# Seventeen Substitutions in a Minibinder Against a PadR N-Terminal Domain

The target is the PadR N-terminal domain-containing protein, a transcription regulator. The structures and outcomes below are all computed predictions, and none has been tested by experiment.

Target sequence: MTEAGPLHDLTAFQRDLLVVTAKNDGAKGLRLKAELEDLYGEEVNHGRLYPNLDTLVQKGLISKSERDKRTNEYRVTARGRRELSHHIRWLIAADDEVEA

Starting binder sequence: MSALEFLRKVLEREAAKDPDSFKAKMLRLVYRAAQEGKIDLNKLENSREEIEALKYFDADDFIEFLRKYGVYSEEEAEEAAEEALQ

This is the structural model for those sequences.
């Protein structure tokens, strides 16, 4: 099995977006936008949201599908879940060292 | 370049891919409405980024956009979205 590195090539916003998508699997873009706005305490414009969602899709970390002809849904892929899990373990390792 | 000119470039790029898509129909409506003064592109913060984002919109995003930046009632925005979906 190829060991995936941390999500190091993502910006902080893209990592937050991946986490928010994982917590809201199958959500539409407006829902993800609202969840990020709650996280940041400030407005998140479509111009920031959608290019970053597209980047996560192109990297194979989330998928985009139509629920109906009207609305797109976003889900974390199996690869995205593995990469996120690896990143979490990496963070936990660092936290254990700080607590020493 | 102006916000309207940039919007035209985005429309041309997306329509070349599929002129009958929802995206192309939506962008044409937004462009025409902006030409007619029915959408105030000057209200967009970071207008180039927000205009570029239109290519990612689904119908719900389009309705919200028309309500926020255009002279559209909820019903009128819904009708515009339905026409673009056809």
């Amino acid at each position: 099995m190829t060991e995936a590195g941390p999500l190091h090539d993502l910006t902080a916003f893209q990592r937050d977006l991946l986490v928010v998508t994982a917590k809201n699997d199958g959500a539409k873009g407006l829902r993800l936008k609202a969840e990020l706005e709650d996280l940041y305490g400030e407005e998140v414009n479509h111009g920031r949201l959608y290019p970053n969602l597209d980047t996560l899709v192109q990297k194979g970390l989330i998928s985009k599908s139509e629920r109906d002809k009207r609305t797109n849904e976003y889900r974390v892929t199996a690869r995205g879940r593995r990469e996120l899990s690896h990143h979490i373990r990496w963070l936990i390792a660092a936290d254990d060292e700080v607590e020493a | 370049m102006s916000a309207l000119e940039f919007l035209r470039k985005v429309l041309e790029r997306e329509a070349a891919k599929d002129p009958d898509s929802f995206k192309a129909k939506m962008l044409r409506l937004v462009y025409r409405a902006a030409q007619e003064g029915k959408i105030d592109l000057n209200k967009l913060e970071n207008s180039r980024e927000e205009i570029e984002a239109l290519k990612y919109f689904d119908a719900d995003d389009f309705i919200e956009f028309l309500r926020k930046y255009g002279v559209y009632s909820e019903e009128e925005a819904e009708e515009a979205a339905e026409e673009a979906l056809q």

1. The first variant carried E to D at position 49, in the binder's third helix, with the starting design as the reference. It was predicted to be a comparable binder to the reference, which stayed unchanged. E49 had made only slight contact with the target's G47, whereas D49 packed against it. Both side chains are acidic and differ by little in length, so a small effect is unsurprising.

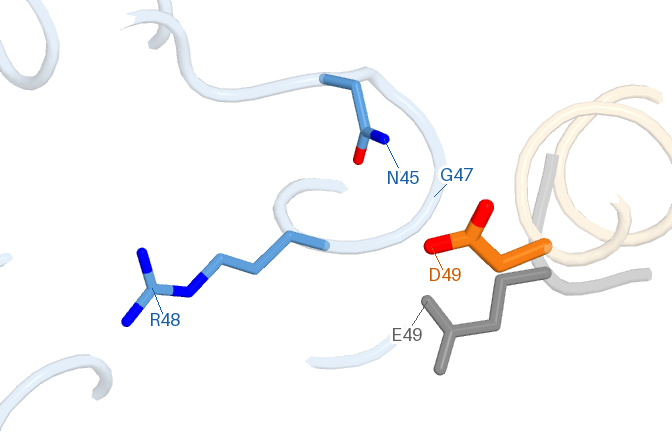
Close-up of E to D at position 49, with the old side chain in gray, the new one in orange and the target's N45, G47 and R48 in blue. These views use one predicted model apiece and draw its polar contacts as dashes; the text counts only contacts that most of the models share.

2. The binder was next altered by E to A at position 82, in its fifth helix. Its predicted grip on the target was kept as it was, and the reference stood. E82 had formed a salt bridge with the target's R70, and A82 had no steady contact with the target. The binder's D60 and E78 also paired with R70 in the reference, which may be why losing one partner cost so little.

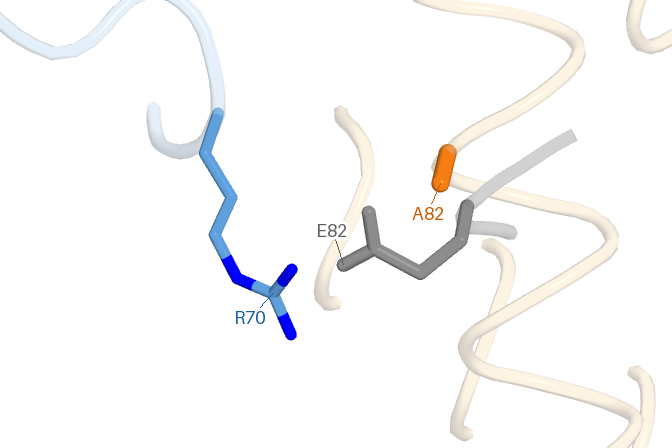
Close-up of E to A at position 82, with the target's R70.

3. Introducing E to M at position 78, also in the fifth helix, was predicted to leave binding to the target about the same, so the reference was retained. E78 had formed a salt bridge with the target's R70. M78 is uncharged and made no steady contact, and the binder's D60 lost its own salt bridge with R70 as well. The model therefore seemed to tolerate a good deal of change in the charges around R70.

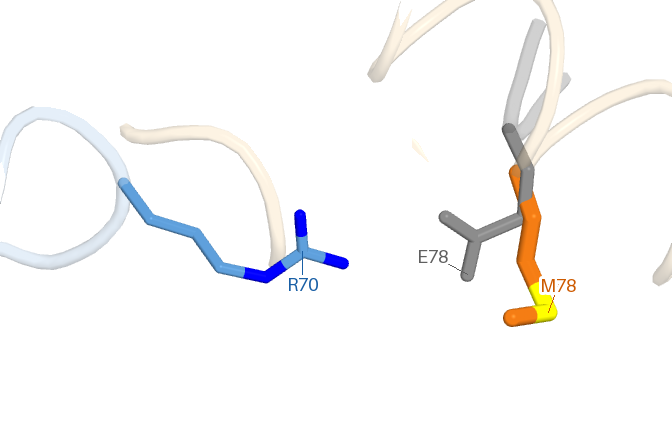
Close-up of E to M at position 78, with the target's R70.

4. The fourth variant carried Y to I at position 56, near the end of the third helix. It was predicted to be a far weaker binder than the reference, and the substitution was dropped. Y56 had packed against the target's Y50, P51 and D54. The complex with I56 was not modelled with confidence, so its contacts cannot be read. One inference is that isoleucine, smaller and not aromatic, could not replace the tyrosine ring on this surface.

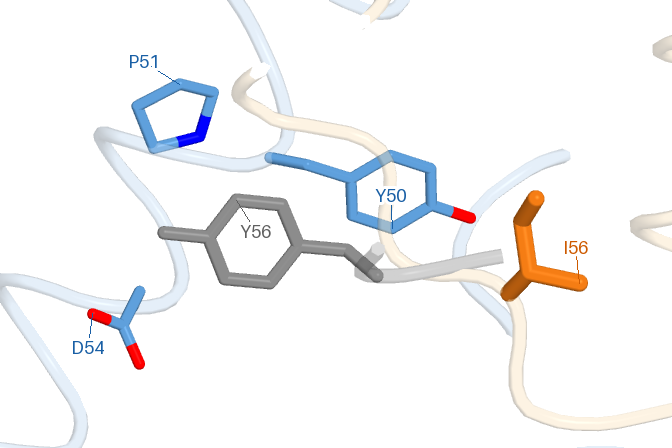
Close-up of Y to I at position 56, laid onto the earlier design's modelled position, with the target's Y50, P51 and D54.

5. The binder was then altered by Y to R at the same position, 56. Its predicted grip on the target was loosened, and the reference did not change. R56 still packed against the target's Y50 and D54 and gained a salt bridge with D54, but the packing on P51 was gone. Opposite charges met here, yet the new pairing apparently did not make up for the lost aromatic ring.

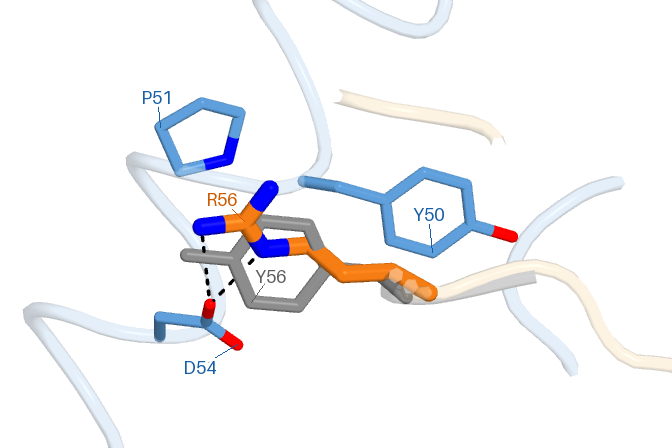
Close-up of Y to R at position 56, with the target's Y50, P51 and D54.

6. Introducing E to W at position 78 was predicted to lower binding to the target, so E78 was kept. W78 replaced the salt bridge to the target's R70 with no steady contact of its own. Elsewhere, the binder's F22 now packed on R70, and the backbone of Y56 hydrogen-bonded to N72. Against that, A59 lost its packing on R70, and D60 lost both its salt bridge with R70 and its hydrogen bond to T71. M78 had also lost the salt bridges of E78 and D60 without a clear penalty, so the bulk of tryptophan, and the wider rearrangement seen with it, may be what mattered.

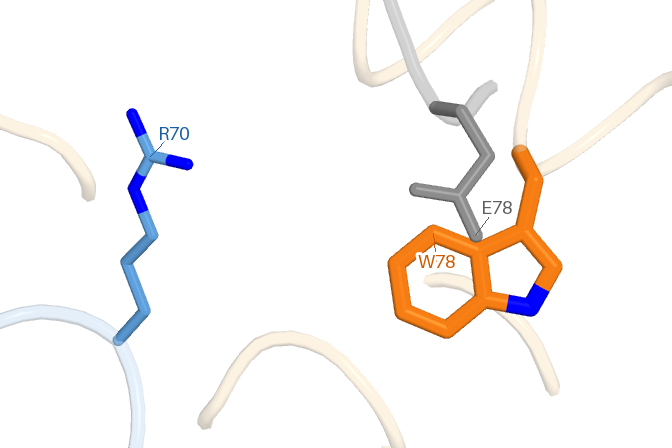
Close-up of E to W at position 78, with the target's R70.

7. The seventh variant carried Y to E at position 56. It was predicted to be a far weaker binder than the reference, which was left as it was. E56 kept some packing on the target's Y50 and formed a salt bridge with K64, but contact with P51 and D54 was lost. The binder's E64 gained a salt bridge with the target's K33, while D60 lost its hydrogen bond to T71. Two new salt bridges did not rescue the variant. Glutamate lacks an aromatic ring, and its negative charge is a poor match for nearby D54.

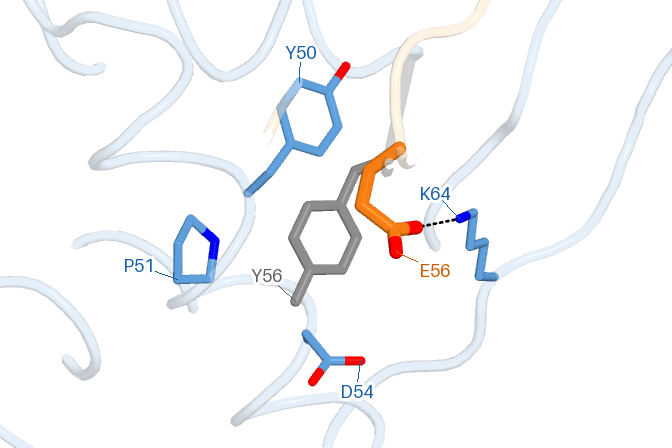
Close-up of Y to E at position 56, with the target's Y50, P51, D54 and K64.

8. The binder was altered by D to E at position 58, in the loop after the third helix. Its predicted grip on the target was greatly loosened, and D58 stayed in the reference. D58 had packed on the target's T71 and hydrogen-bonded to the backbone of N72. E58 kept both contacts and added more to T71 and N72, yet the binder's E50 lost its contacts with N45 and G47, and F57 lost its packing on Y50. The longer acid may have gained locally at the expense of its neighbors.

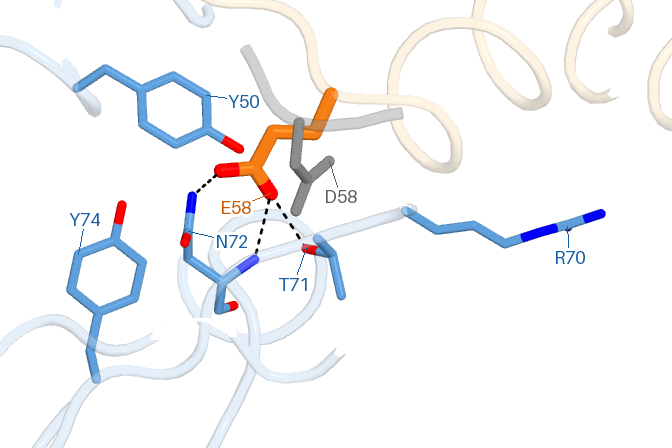
Close-up of D to E at position 58, with the target's Y50, R70, T71, N72 and Y74.

9. Introducing D to S at position 58 was predicted to lower binding to the target, and the reference again held. S58 still packed on the target's T71 but lost the hydrogen bond to the backbone of N72. New backbone-to-backbone hydrogen bonds joined the binder's A59 to K69 and its D60 to R70, without restoring the loss. Serine is polar but smaller and uncharged, so it may be a poor stand-in for aspartate here.

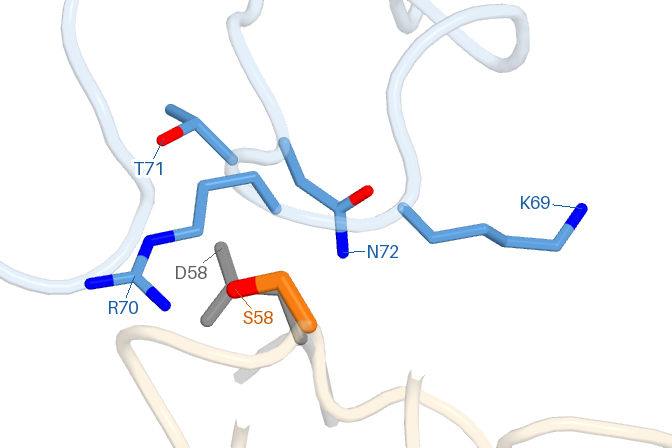
Close-up of D to S at position 58, with the target's K69, R70, T71 and N72.

10. The tenth variant carried A to T at position 53, in the third helix. It was predicted to be a weaker binder than the reference, which kept A53. A53 had packed on the target's H46, and T53 reached G47 and Y50 as well. However, the binder's E50 lost its contacts with N45 and G47, and D60 lost its hydrogen bond to T71. The larger side chain may have crowded a close-fitting part of the interface.

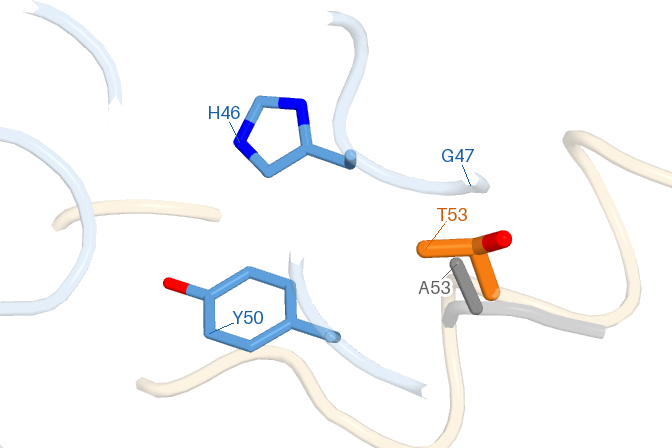
Close-up of A to T at position 53, with the target's H46, G47 and Y50.

11. The binder was altered by E to Y at position 49. Its predicted grip on the target was kept much as it was, and the substitution was not carried forward. Both E49 and Y49 made only slight contact with the target's G47. Since D49 had also made little difference, this position appears to sit at the margin of the interface.

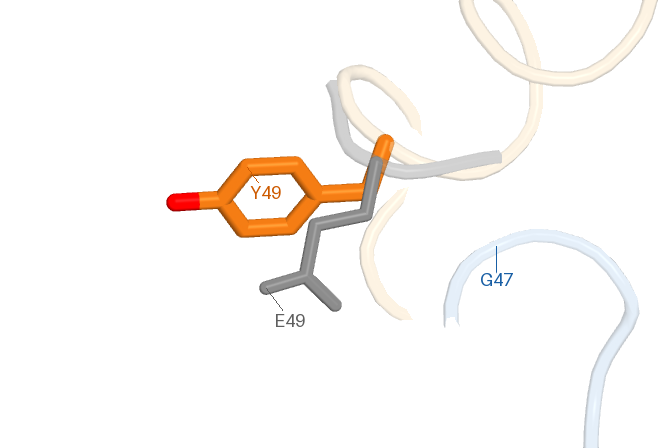
Close-up of E to Y at position 49, with the target's G47.

12. Introducing E to S at position 64, in the fourth helix, was predicted to lower binding to the target, so E64 remained. E64 had hydrogen-bonded to the target's H46. S64 lost that bond and packed on L30 instead, while the binder's E49 now packed on G47. The short serine side chain may offer too little at this position.

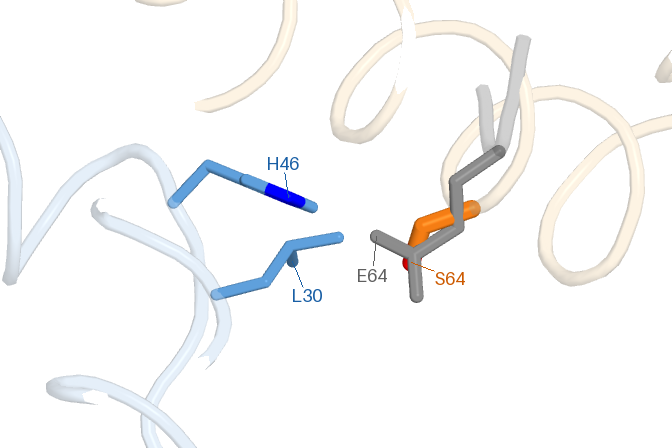
Close-up of E to S at position 64, with the target's L30 and H46.

13. The next variant carried E to Q at position 64. It was predicted to be a stronger binder than the reference, and Q64 was carried forward into a new one. Like S64, Q64 exchanged the hydrogen bond to the target's H46 for packing on L30, so the listed contacts do not explain why the two fared differently. Glutamine is uncharged like serine but keeps glutamate's length, and that combination may be what helped.

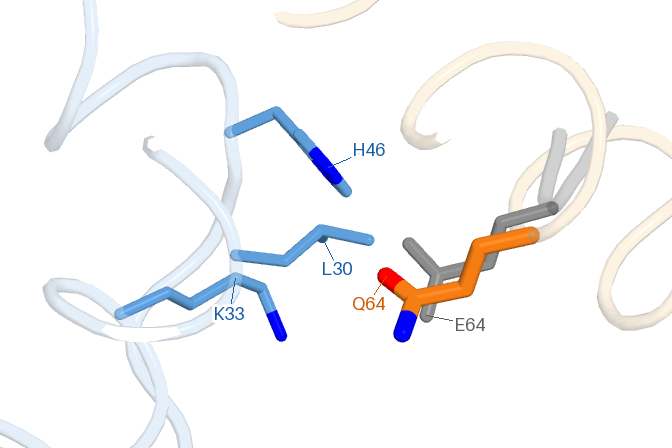
Close-up of E to Q at position 64, with the target's L30, K33 and H46.

14. The binder, now with Q64, was altered by E to D at position 50, in the third helix. Its predicted grip on the target was loosened, and E50 was retained. E50 had packed on the target's N45 and hydrogen-bonded to the backbone of G47, but D50 made only slight contact with either. The binder's D58 gained packing on R70. Aspartate has the same charge on a shorter side chain, so reach was probably the difficulty.

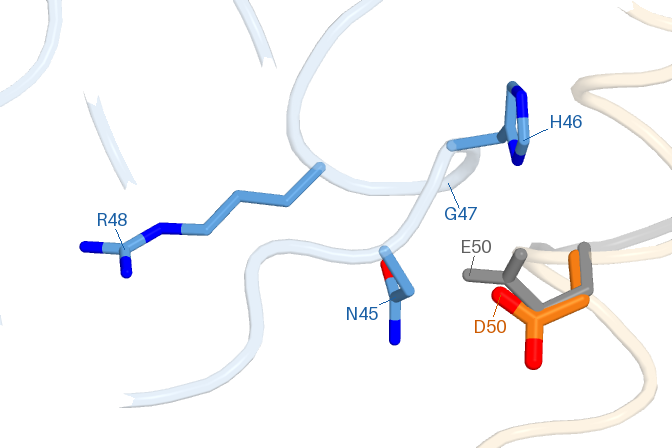
Close-up of E to D at position 50, with the target's N45, H46, G47 and R48.

15. Introducing E to W at position 50 was predicted to lower binding to the target greatly, and the reference with E50 and Q64 stood. W50 packed on the target's N45 and H46, and the binder's A53 gained packing on G47, but the hydrogen bond to the backbone of G47 was lost. Added aromatic surface evidently did not replace the acid's polar contact.

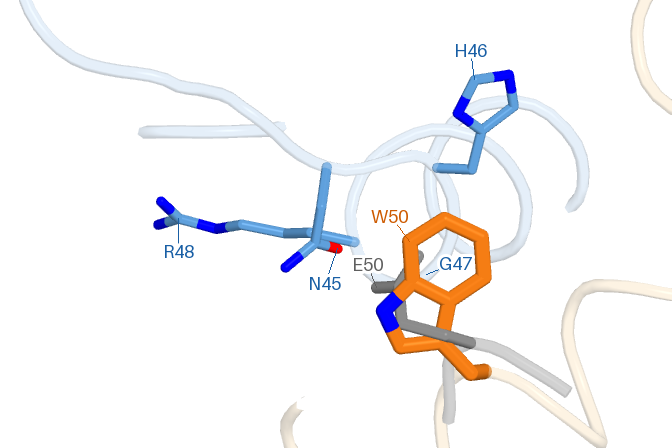
Close-up of E to W at position 50, with the target's N45, H46, G47 and R48.

16. The sixteenth variant carried Y to W at position 56. It was predicted to be a stronger binder than the reference, and W56 joined Q64 in a new one. W56 packed on the same target residues as Y56 had: Y50, P51 and D54. A plausible reason is that tryptophan keeps the aromatic character and offers a larger surface to the same patch.

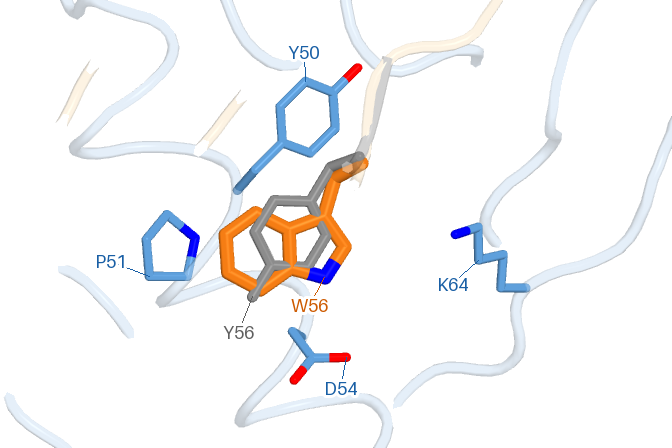
Close-up of Y to W at position 56, with the target's Y50, P51, D54 and K64.

17. The binder was altered by I to V at position 63, in the fourth helix. Its predicted grip on the target was kept about as it was, and I63 stayed. Both side chains made only slight contact with the target's R70. They are also both hydrophobic and similar in size, which fits the small effect.

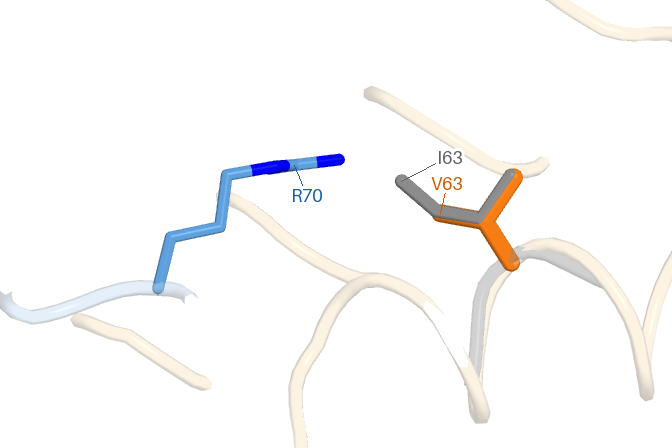
Close-up of I to V at position 63, with the target's R70.

The best design overall was therefore the starting binder with Q64 and W56, predicted to bind far better than the start.

Final binder sequence: MSALEFLRKVLEREAAKDPDSFKAKMLRLVYRAAQEGKIDLNKLENSREEIEALKWFDADDFIQFLRKYGVYSEEEAEEAAEEALQ

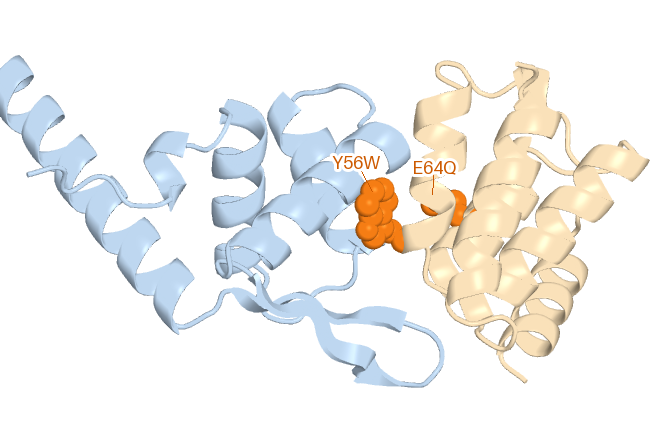
The whole final complex, with the target in pale blue, the binder in pale orange and the side chains that differ from the start as orange spheres.

**What this target wants from a binder**

The predictions favor a large aromatic side chain at position 56, set against the target's Y50, P51 and D54. Tryptophan did better than tyrosine, while isoleucine, arginine and glutamate all fell short, even where a salt bridge was gained. Position 50 favored glutamate, whose length and polar end suited N45 and the backbone of G47; both a shorter acid and a bulky aromatic were worse. Position 58 favored aspartate beside T71 and N72, and neither a longer acid nor a small neutral residue replaced it. At position 53, small alanine was preferred to threonine next to H46.

Position 64 favored glutamine over glutamate and serine, for reasons the contacts leave open. Around the target's positively charged R70, acidic residues are a reasonable choice, but single losses at 78 or 82 were tolerated; tryptophan at 78 is best avoided. Positions 49 and 63 had little influence in the changes tried. F57, D60, D61 and K68 also contact the target in the final model, but they were never varied, so their importance remains an open question.

The broader lesson is that a new contact is not necessarily a gain. Several variants added contacts and were still predicted to bind less well, often when neighboring contacts were lost.